A tryptophan sits near the end of a helix rich in aromatic and aliphatic side chains in the target of this study, a coenzyme Q-binding protein COQ10 START domain-containing protein from Dothideomycetes. A 67-residue minibinder was set against this surface and varied. Every structure and outcome described here was computed, so all statements about binding are predictions.

Target sequence: MVHPEVLPTPSISAANAIWTSHGQAIIQVPATEAYSALRDFQSYSVWNKFTPSISTPSGTNNIELNDRISISYRADTRENTTSIPCRVTAVSDNDMTFALRAWLPFVPEWLLVPEKVHKITSRGEDECLYQVYETQSGVLAYAVKYWMGAKQSNMNQSIADALKMHCEKTKRRTH

Starting binder sequence: EDEDEEEDEEDDEDLEELVEAFNNGSPEDRKIVIEELKRMGGEFDDEDSEDAREIIEILEEIFRRDR

Folding the sequences together gives this model.
């Protein structure tokens, strides 16, 4: 089903959004535990094969709106990572949400802007929904969709599944 | 015989949108698009690189015919 819904992001309006890739997983832990794992950037290499590290300005897991961060990225786990500079375009711990916009050197906004949103939604005492979605705008967004649309969707779904496995396996829960 | 399925045309629709957006740019913007596609295609050096070459060839042909 070619649905995937095209979603605006903090810096990409609905009118400018070209396409969105999605991942989601139901995680059998409290939402706050999943969000804590998601915000624990220093542990990403343990569970996130596609973004194994995130460097923040403070050197800690703390981020603020407009922070410049750097992510280590690869779309295929068989490849070496590359460093992608990003800006924090949203962070709300009350909403368990944050968003990163890639700031690609020498690539103007009309050409390509990718932005990824992470959101945890509580579904009960020991259950939550993790959603990750990545919207792209600019002329090259069409080419990226043509080239890598399925691969990016698989990557984002794999990231969602990996957070689920990480949260559910690192807990000494006996439920 | 009764195949008017549009599955094969989804990829064509993406390419048509790319070409349309490309043609709305100035000649200098179109050159920037081609150059960045070539740089990105070099990073895909596996089975995806063939698709990148095809797109680049299509846009370069359009650029040559217009200028």

That tryptophan, Trp147, lay against the binder's Leu37, Phe44 and Ala52. The binder's first helix covered the target's Val139, Tyr142, Ala143, Lys145 and Tyr146, while its second reached Leu140 and the loop residues Trp110 and Leu111. All mutations below were in the binder, and all residues numbered above 100 belong to the target. Each variant was built on, and compared with, the best design so far, called the reference.

Leu18→Phe/Glu43→Thr was superior by the score and became the reference. In the first helix, Leu18 had touched Val139, Tyr142 and Ala143; phenylalanine kept all three and added Leu140. Position 43 made no steady target contact in either form. Elsewhere, the binder's Asp51 gained a hydrogen bond to Trp147, while the Ala21–Val139 and Leu37–Leu140 contacts and the Asp48–Lys151 salt bridge disappeared. Fuller coverage of a nonpolar patch by the ring is a plausible cause, although the mutations were not separated.

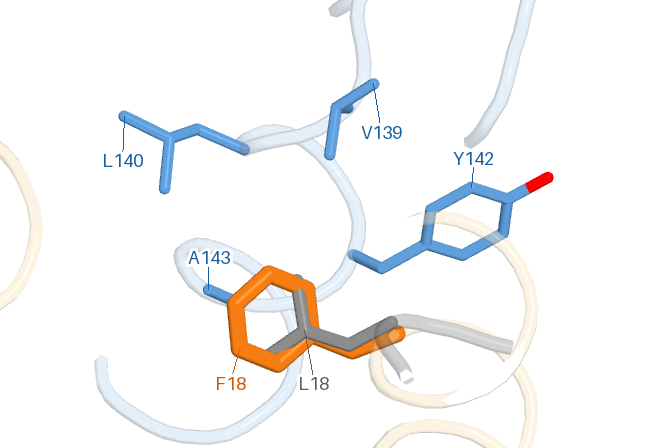
Leu18→Phe beside Val139, Leu140, Tyr142 and Ala143, with the old side chain gray, the new one orange and target residues blue. In every panel, a dashed line is a polar contact in that particular model; the text goes by what most predictions agree on, which may be fewer bonds.

Glu9→Lys/Ala21→Ile proved far inferior by the score. Position 9 had no steady partner before or after. Ala21, farther along the first helix, had touched Tyr142, and isoleucine reached Val139 as well. However, the binder's Phe18 lost Tyr142, Asp14 lost Tyr146, and Glu10 lost a salt bridge to Lys145. The branched side chain may have wedged the helix away, though the charge reversal could also have contributed.

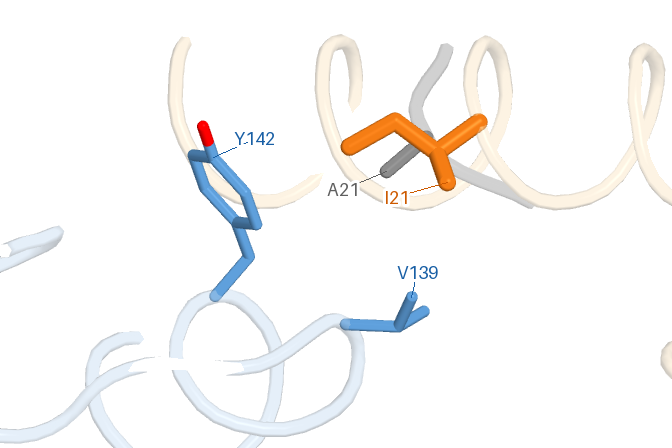
Ala21→Ile with the target's Val139 and Tyr142.

Phe44→Leu left the score essentially unchanged and was not retained. From the loop after the second helix, either residue rested on Trp147 and Met148, and the binder's Met40 gained a contact with Trp147. An aliphatic side chain apparently served about as well here as a ring.

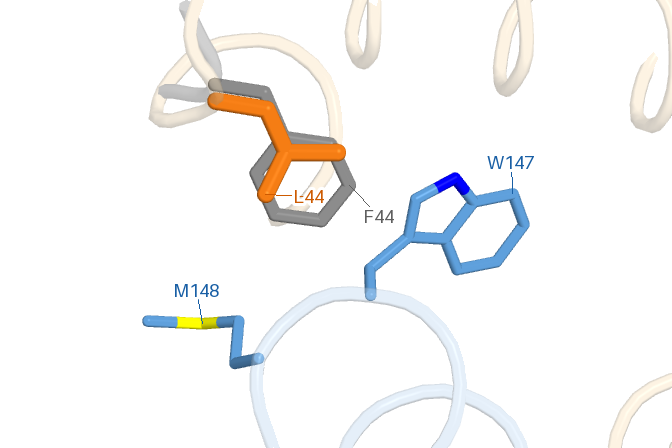
Phe44→Leu with the target's Trp147 and Met148.

By the score, Glu17→Lys/Ile32→Phe was inferior. Position 17 stayed against Tyr142 and position 32, in the second helix, against Trp110. These unchanged contacts did not explain the decline or show which mutation caused it.

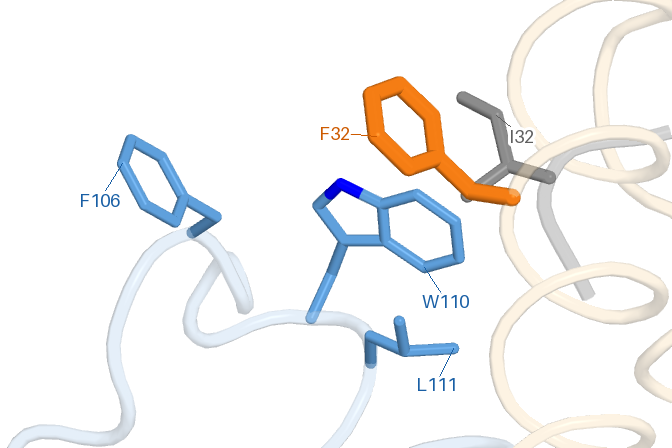
Ile32→Phe near the target's Phe106, Trp110 and Leu111.

Leu15→Met scored about level with the reference, which stayed in place. Leucine in this first-helix position touched Tyr146, and the longer, flexible methionine extended to Trp147 too. The extra contact brought no evident advantage.

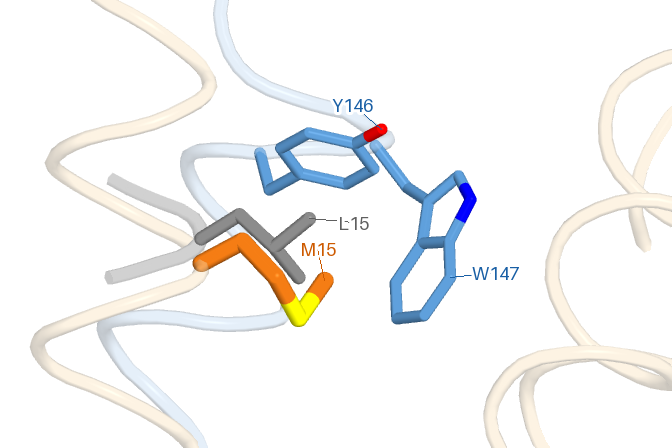
Leu15→Met with the target's Tyr146 and Trp147.

Leu15→Phe was far inferior by the score. Where leucine had met Tyr146, the variant could not be placed reliably on the target at all. Since both leucine and methionine were accommodated, the space probably could not accept a broad, rigid ring.

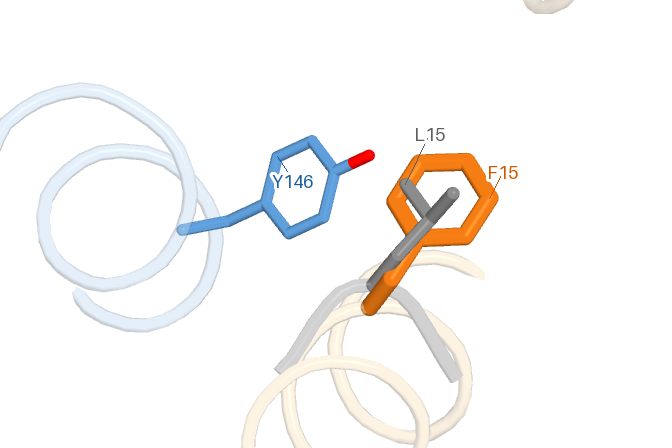
Leu15→Phe beside the target's Tyr146.

Asp14→Thr was superior by the score and was carried forward. Aspartate, in the first helix, had lain against Lys145 and Tyr146 and formed a salt bridge with the lysine. Threonine gave up the bridge, kept both neighbours and added Tyr142. An exposed ion pair often yields little because both charges are well solvated when apart, and a compact, neutral side chain with a methyl group probably suited the flanking tyrosines better.

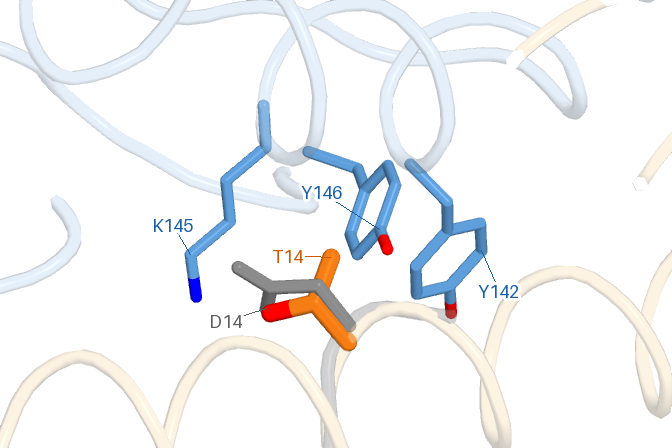
Asp14→Thr among the target's Tyr142, Lys145 and Tyr146.

With Ala21→Asp/Arg67→Gln, the design was far inferior by the score, and its position on the target became uncertain. In the reference, Ala21 touched Val139 and Tyr142, whereas the terminal Arg67 had no steady contact. A carboxylate pressed against that nonpolar surface is the likelier cause, though it was not tested alone.

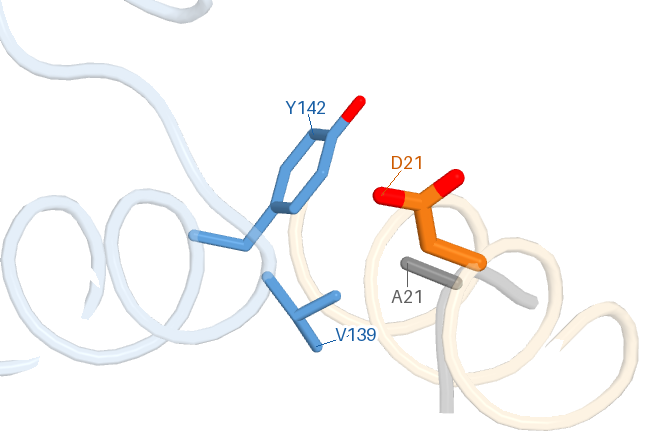
Ala21→Asp with the target's Val139 and Tyr142.

Leu15→Met, now in the presence of Thr14, again made no appreciable difference to the score and was set aside. As before, methionine added Trp147 to the Tyr146 contact made by leucine, suggesting that the two side chains were nearly interchangeable.

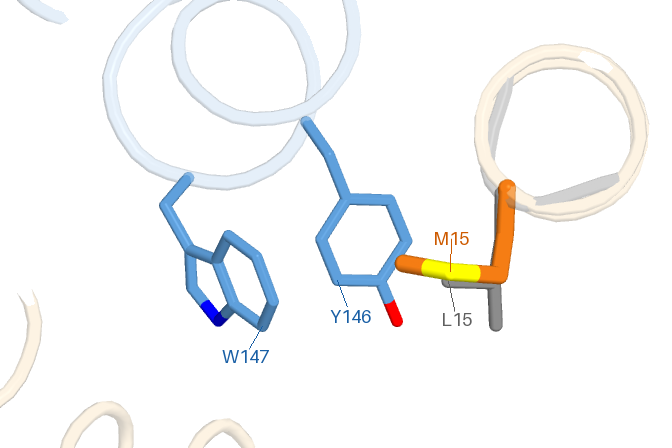
Leu15→Met next to the target's Tyr146 and Trp147.

Ala21→Met/Ile32→Leu came out far inferior by the score. The reference held Ala21 against Val139 and Tyr142 and Ile32 against Trp110, but no dependable complex emerged for the variant. Isoleucine, aspartate and methionine at position 21 had now each accompanied a large decline. This suggested room for only a small residue, although each had come with a second mutation.

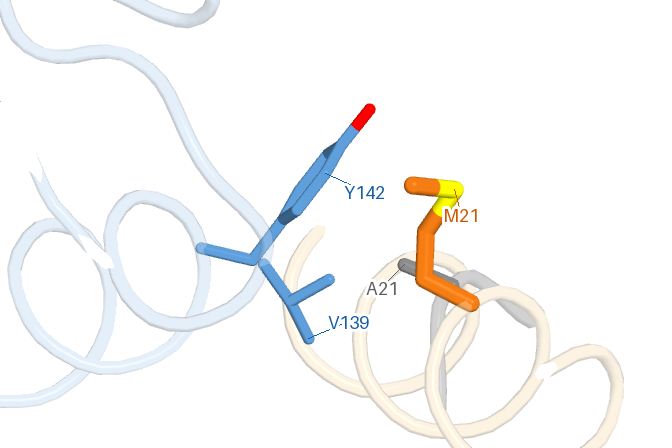
Ala21→Met with the target's Val139 and Tyr142.

Glu10→Leu/Thr14→Val was far inferior by the score, and the prediction settled on no convincing arrangement. Glu10 had touched the target's Met1 and His3, hydrogen-bonding to the latter, and Thr14 had sat among Tyr142, Lys145 and Tyr146. Leucine cannot make that hydrogen bond, and valine keeps the shape of threonine without its hydroxyl. Either loss of polarity could have mattered.

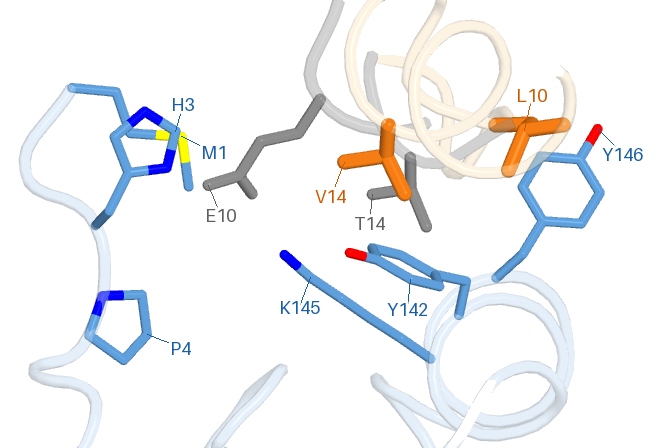
Thr14→Val and Glu10→Leu, laid onto the earlier design's pose, with the target's Met1, His3, Pro4, Tyr142, Lys145 and Tyr146.

The score placed Glu6→Trp/Thr14→Tyr as far inferior to the reference. Glu6 had only grazed the target's Met1, and tryptophan found no steady partner. Tyr14 kept Tyr142 and Lys145 but left Tyr146, reaching the target's Ile18 and Trp19 instead. The Ala21–Tyr142, Val33–Val139 and Met40–Ala143 contacts were also lost. The large ring may have displaced both helices, though its effect was not isolated.

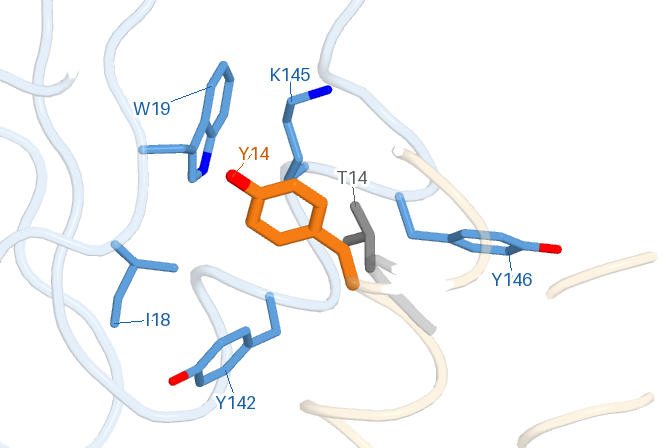
Thr14→Tyr with the target's Ile18, Trp19, Tyr142, Lys145 and Tyr146.

Met40→Phe was inferior by the score. Methionine in the second helix had touched Ala143, and phenylalanine added Val144 and Met148. Wider contact thus did not mean a better predicted fit, perhaps because the rigid ring could not follow the surface as a flexible chain did.

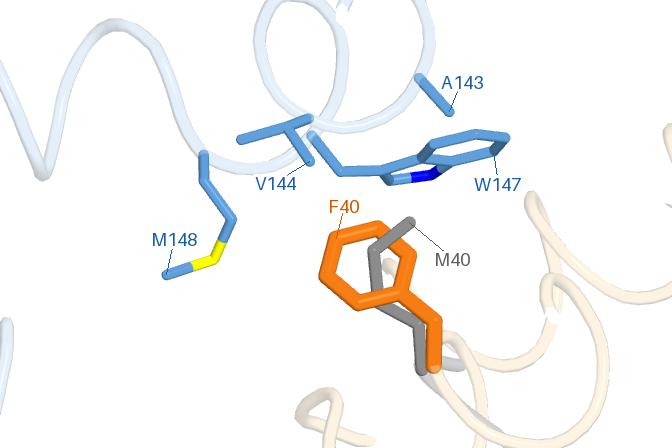
Met40→Phe with the target's Ala143, Val144, Trp147 and Met148.

Leu15→Met/Asp29→Arg was superior by the score, and both mutations entered the reference. Methionine again added Trp147 to Tyr146, while position 29, in the second helix, touched Trp110 before and after. Arginine can lay its long chain and positive guanidinium group on an indole ring, which aspartate cannot. Because Leu15→Met alone had been neutral, the gain probably came from arginine or from the combination.

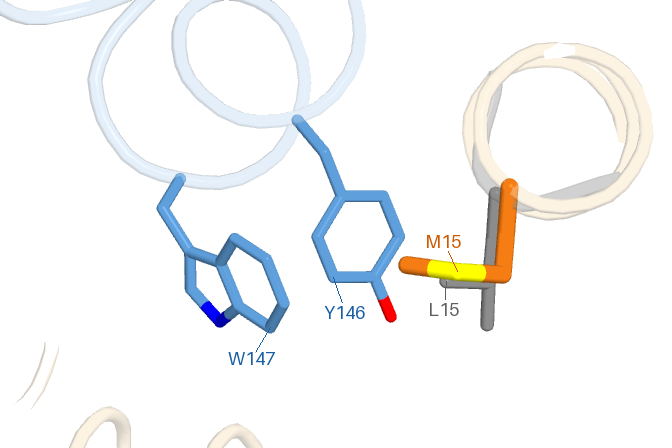
Leu15→Met against the target's Tyr146 and Trp147.

Glu17→Arg/Met40→Phe turned out inferior by the score. Arginine touched Tyr142 as glutamate had, Phe40 again spread from Ala143 to Val144 and Met148, and the binder's Glu10 gained a salt bridge with Lys145. The decline resembled that of Met40→Phe alone, leaving the effect of arginine unclear.

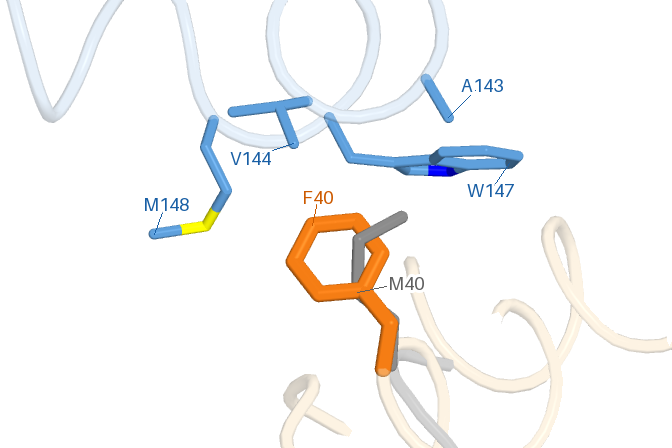
Met40→Phe beside the target's Ala143, Val144, Trp147 and Met148.

Glu36→Asp/Asp51→Met was far inferior by the score, with no trustworthy binding mode. Glu36 had stretched from the second helix to Leu111 and Leu140, and Asp51, in the third, had hydrogen-bonded to Trp147. The shorter aspartate would bring its charge nearer the backbone and offer less nonpolar surface, while methionine is a poor hydrogen-bond acceptor. Either change could have been responsible.

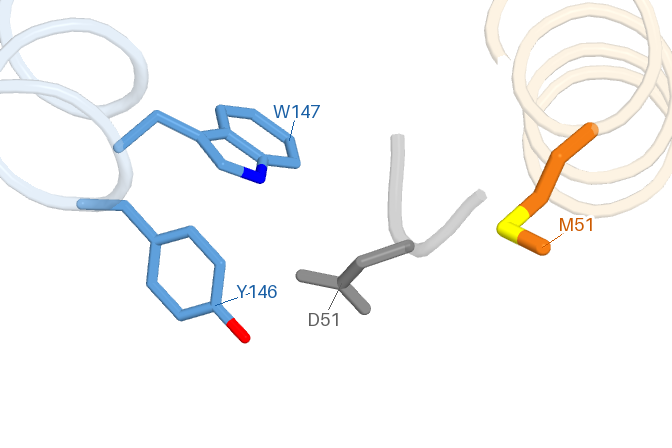
Asp51→Met, laid onto the earlier design's pose, with the target's Tyr146 and Trp147.

The best design overall therefore carried Asp14→Thr/Leu15→Met/Leu18→Phe/Asp29→Arg/Glu43→Thr. It was far superior to the starting binder by the score, and its interface was predicted with confidence.

Final binder sequence: EDEDEEEDEEDDETMEEFVEAFNNGSPERRKIVIEELKRMGGTFDDEDSEDAREIIEILEEIFRRDR

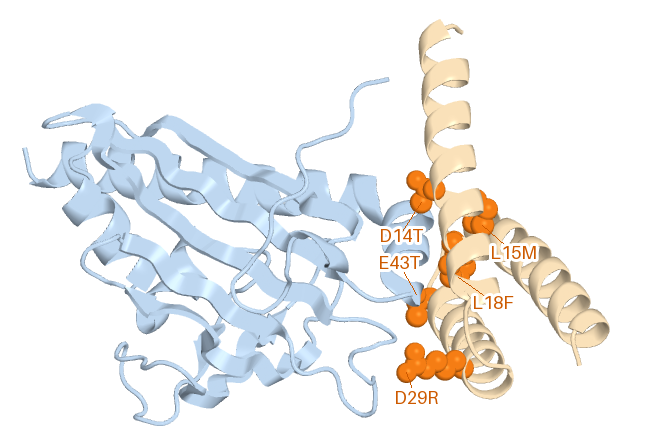
The final complex, with the target pale blue, the binder pale orange and side chains that differ from the start shown as orange spheres.

For this target, the predictions favored a closely fitted, largely nonpolar cover for the helix from Val139 to Met148. On the binder's first helix, that meant a compact, neutral threonine at 14 between the target's tyrosines, leucine or methionine at 15, probably phenylalanine at 18 over Val139, Tyr142 and Ala143, and a small alanine at 21. Around Trp147 and its neighbours, the favored arrangement had Leu37, a flexible Met40, phenylalanine or leucine at 44, and a third helix supplying Asp48, Ala52, Ile55 and the hydrogen-bonding Asp51. Trp110 was met by Arg29, Ile32 and Val33, with Glu36 spanning Leu111 and Leu140.

The predictions most clearly disfavored phenylalanine at 15 and 40. Paired mutations argued, less firmly, against larger or charged residues at 21, valine or tyrosine at 14, a positive charge at 17, changes to Ile32, shortening Glu36, and removing the polar groups of Glu10 or Asp51. Side chains suited to the available space fared better than those that merely touched more of the target.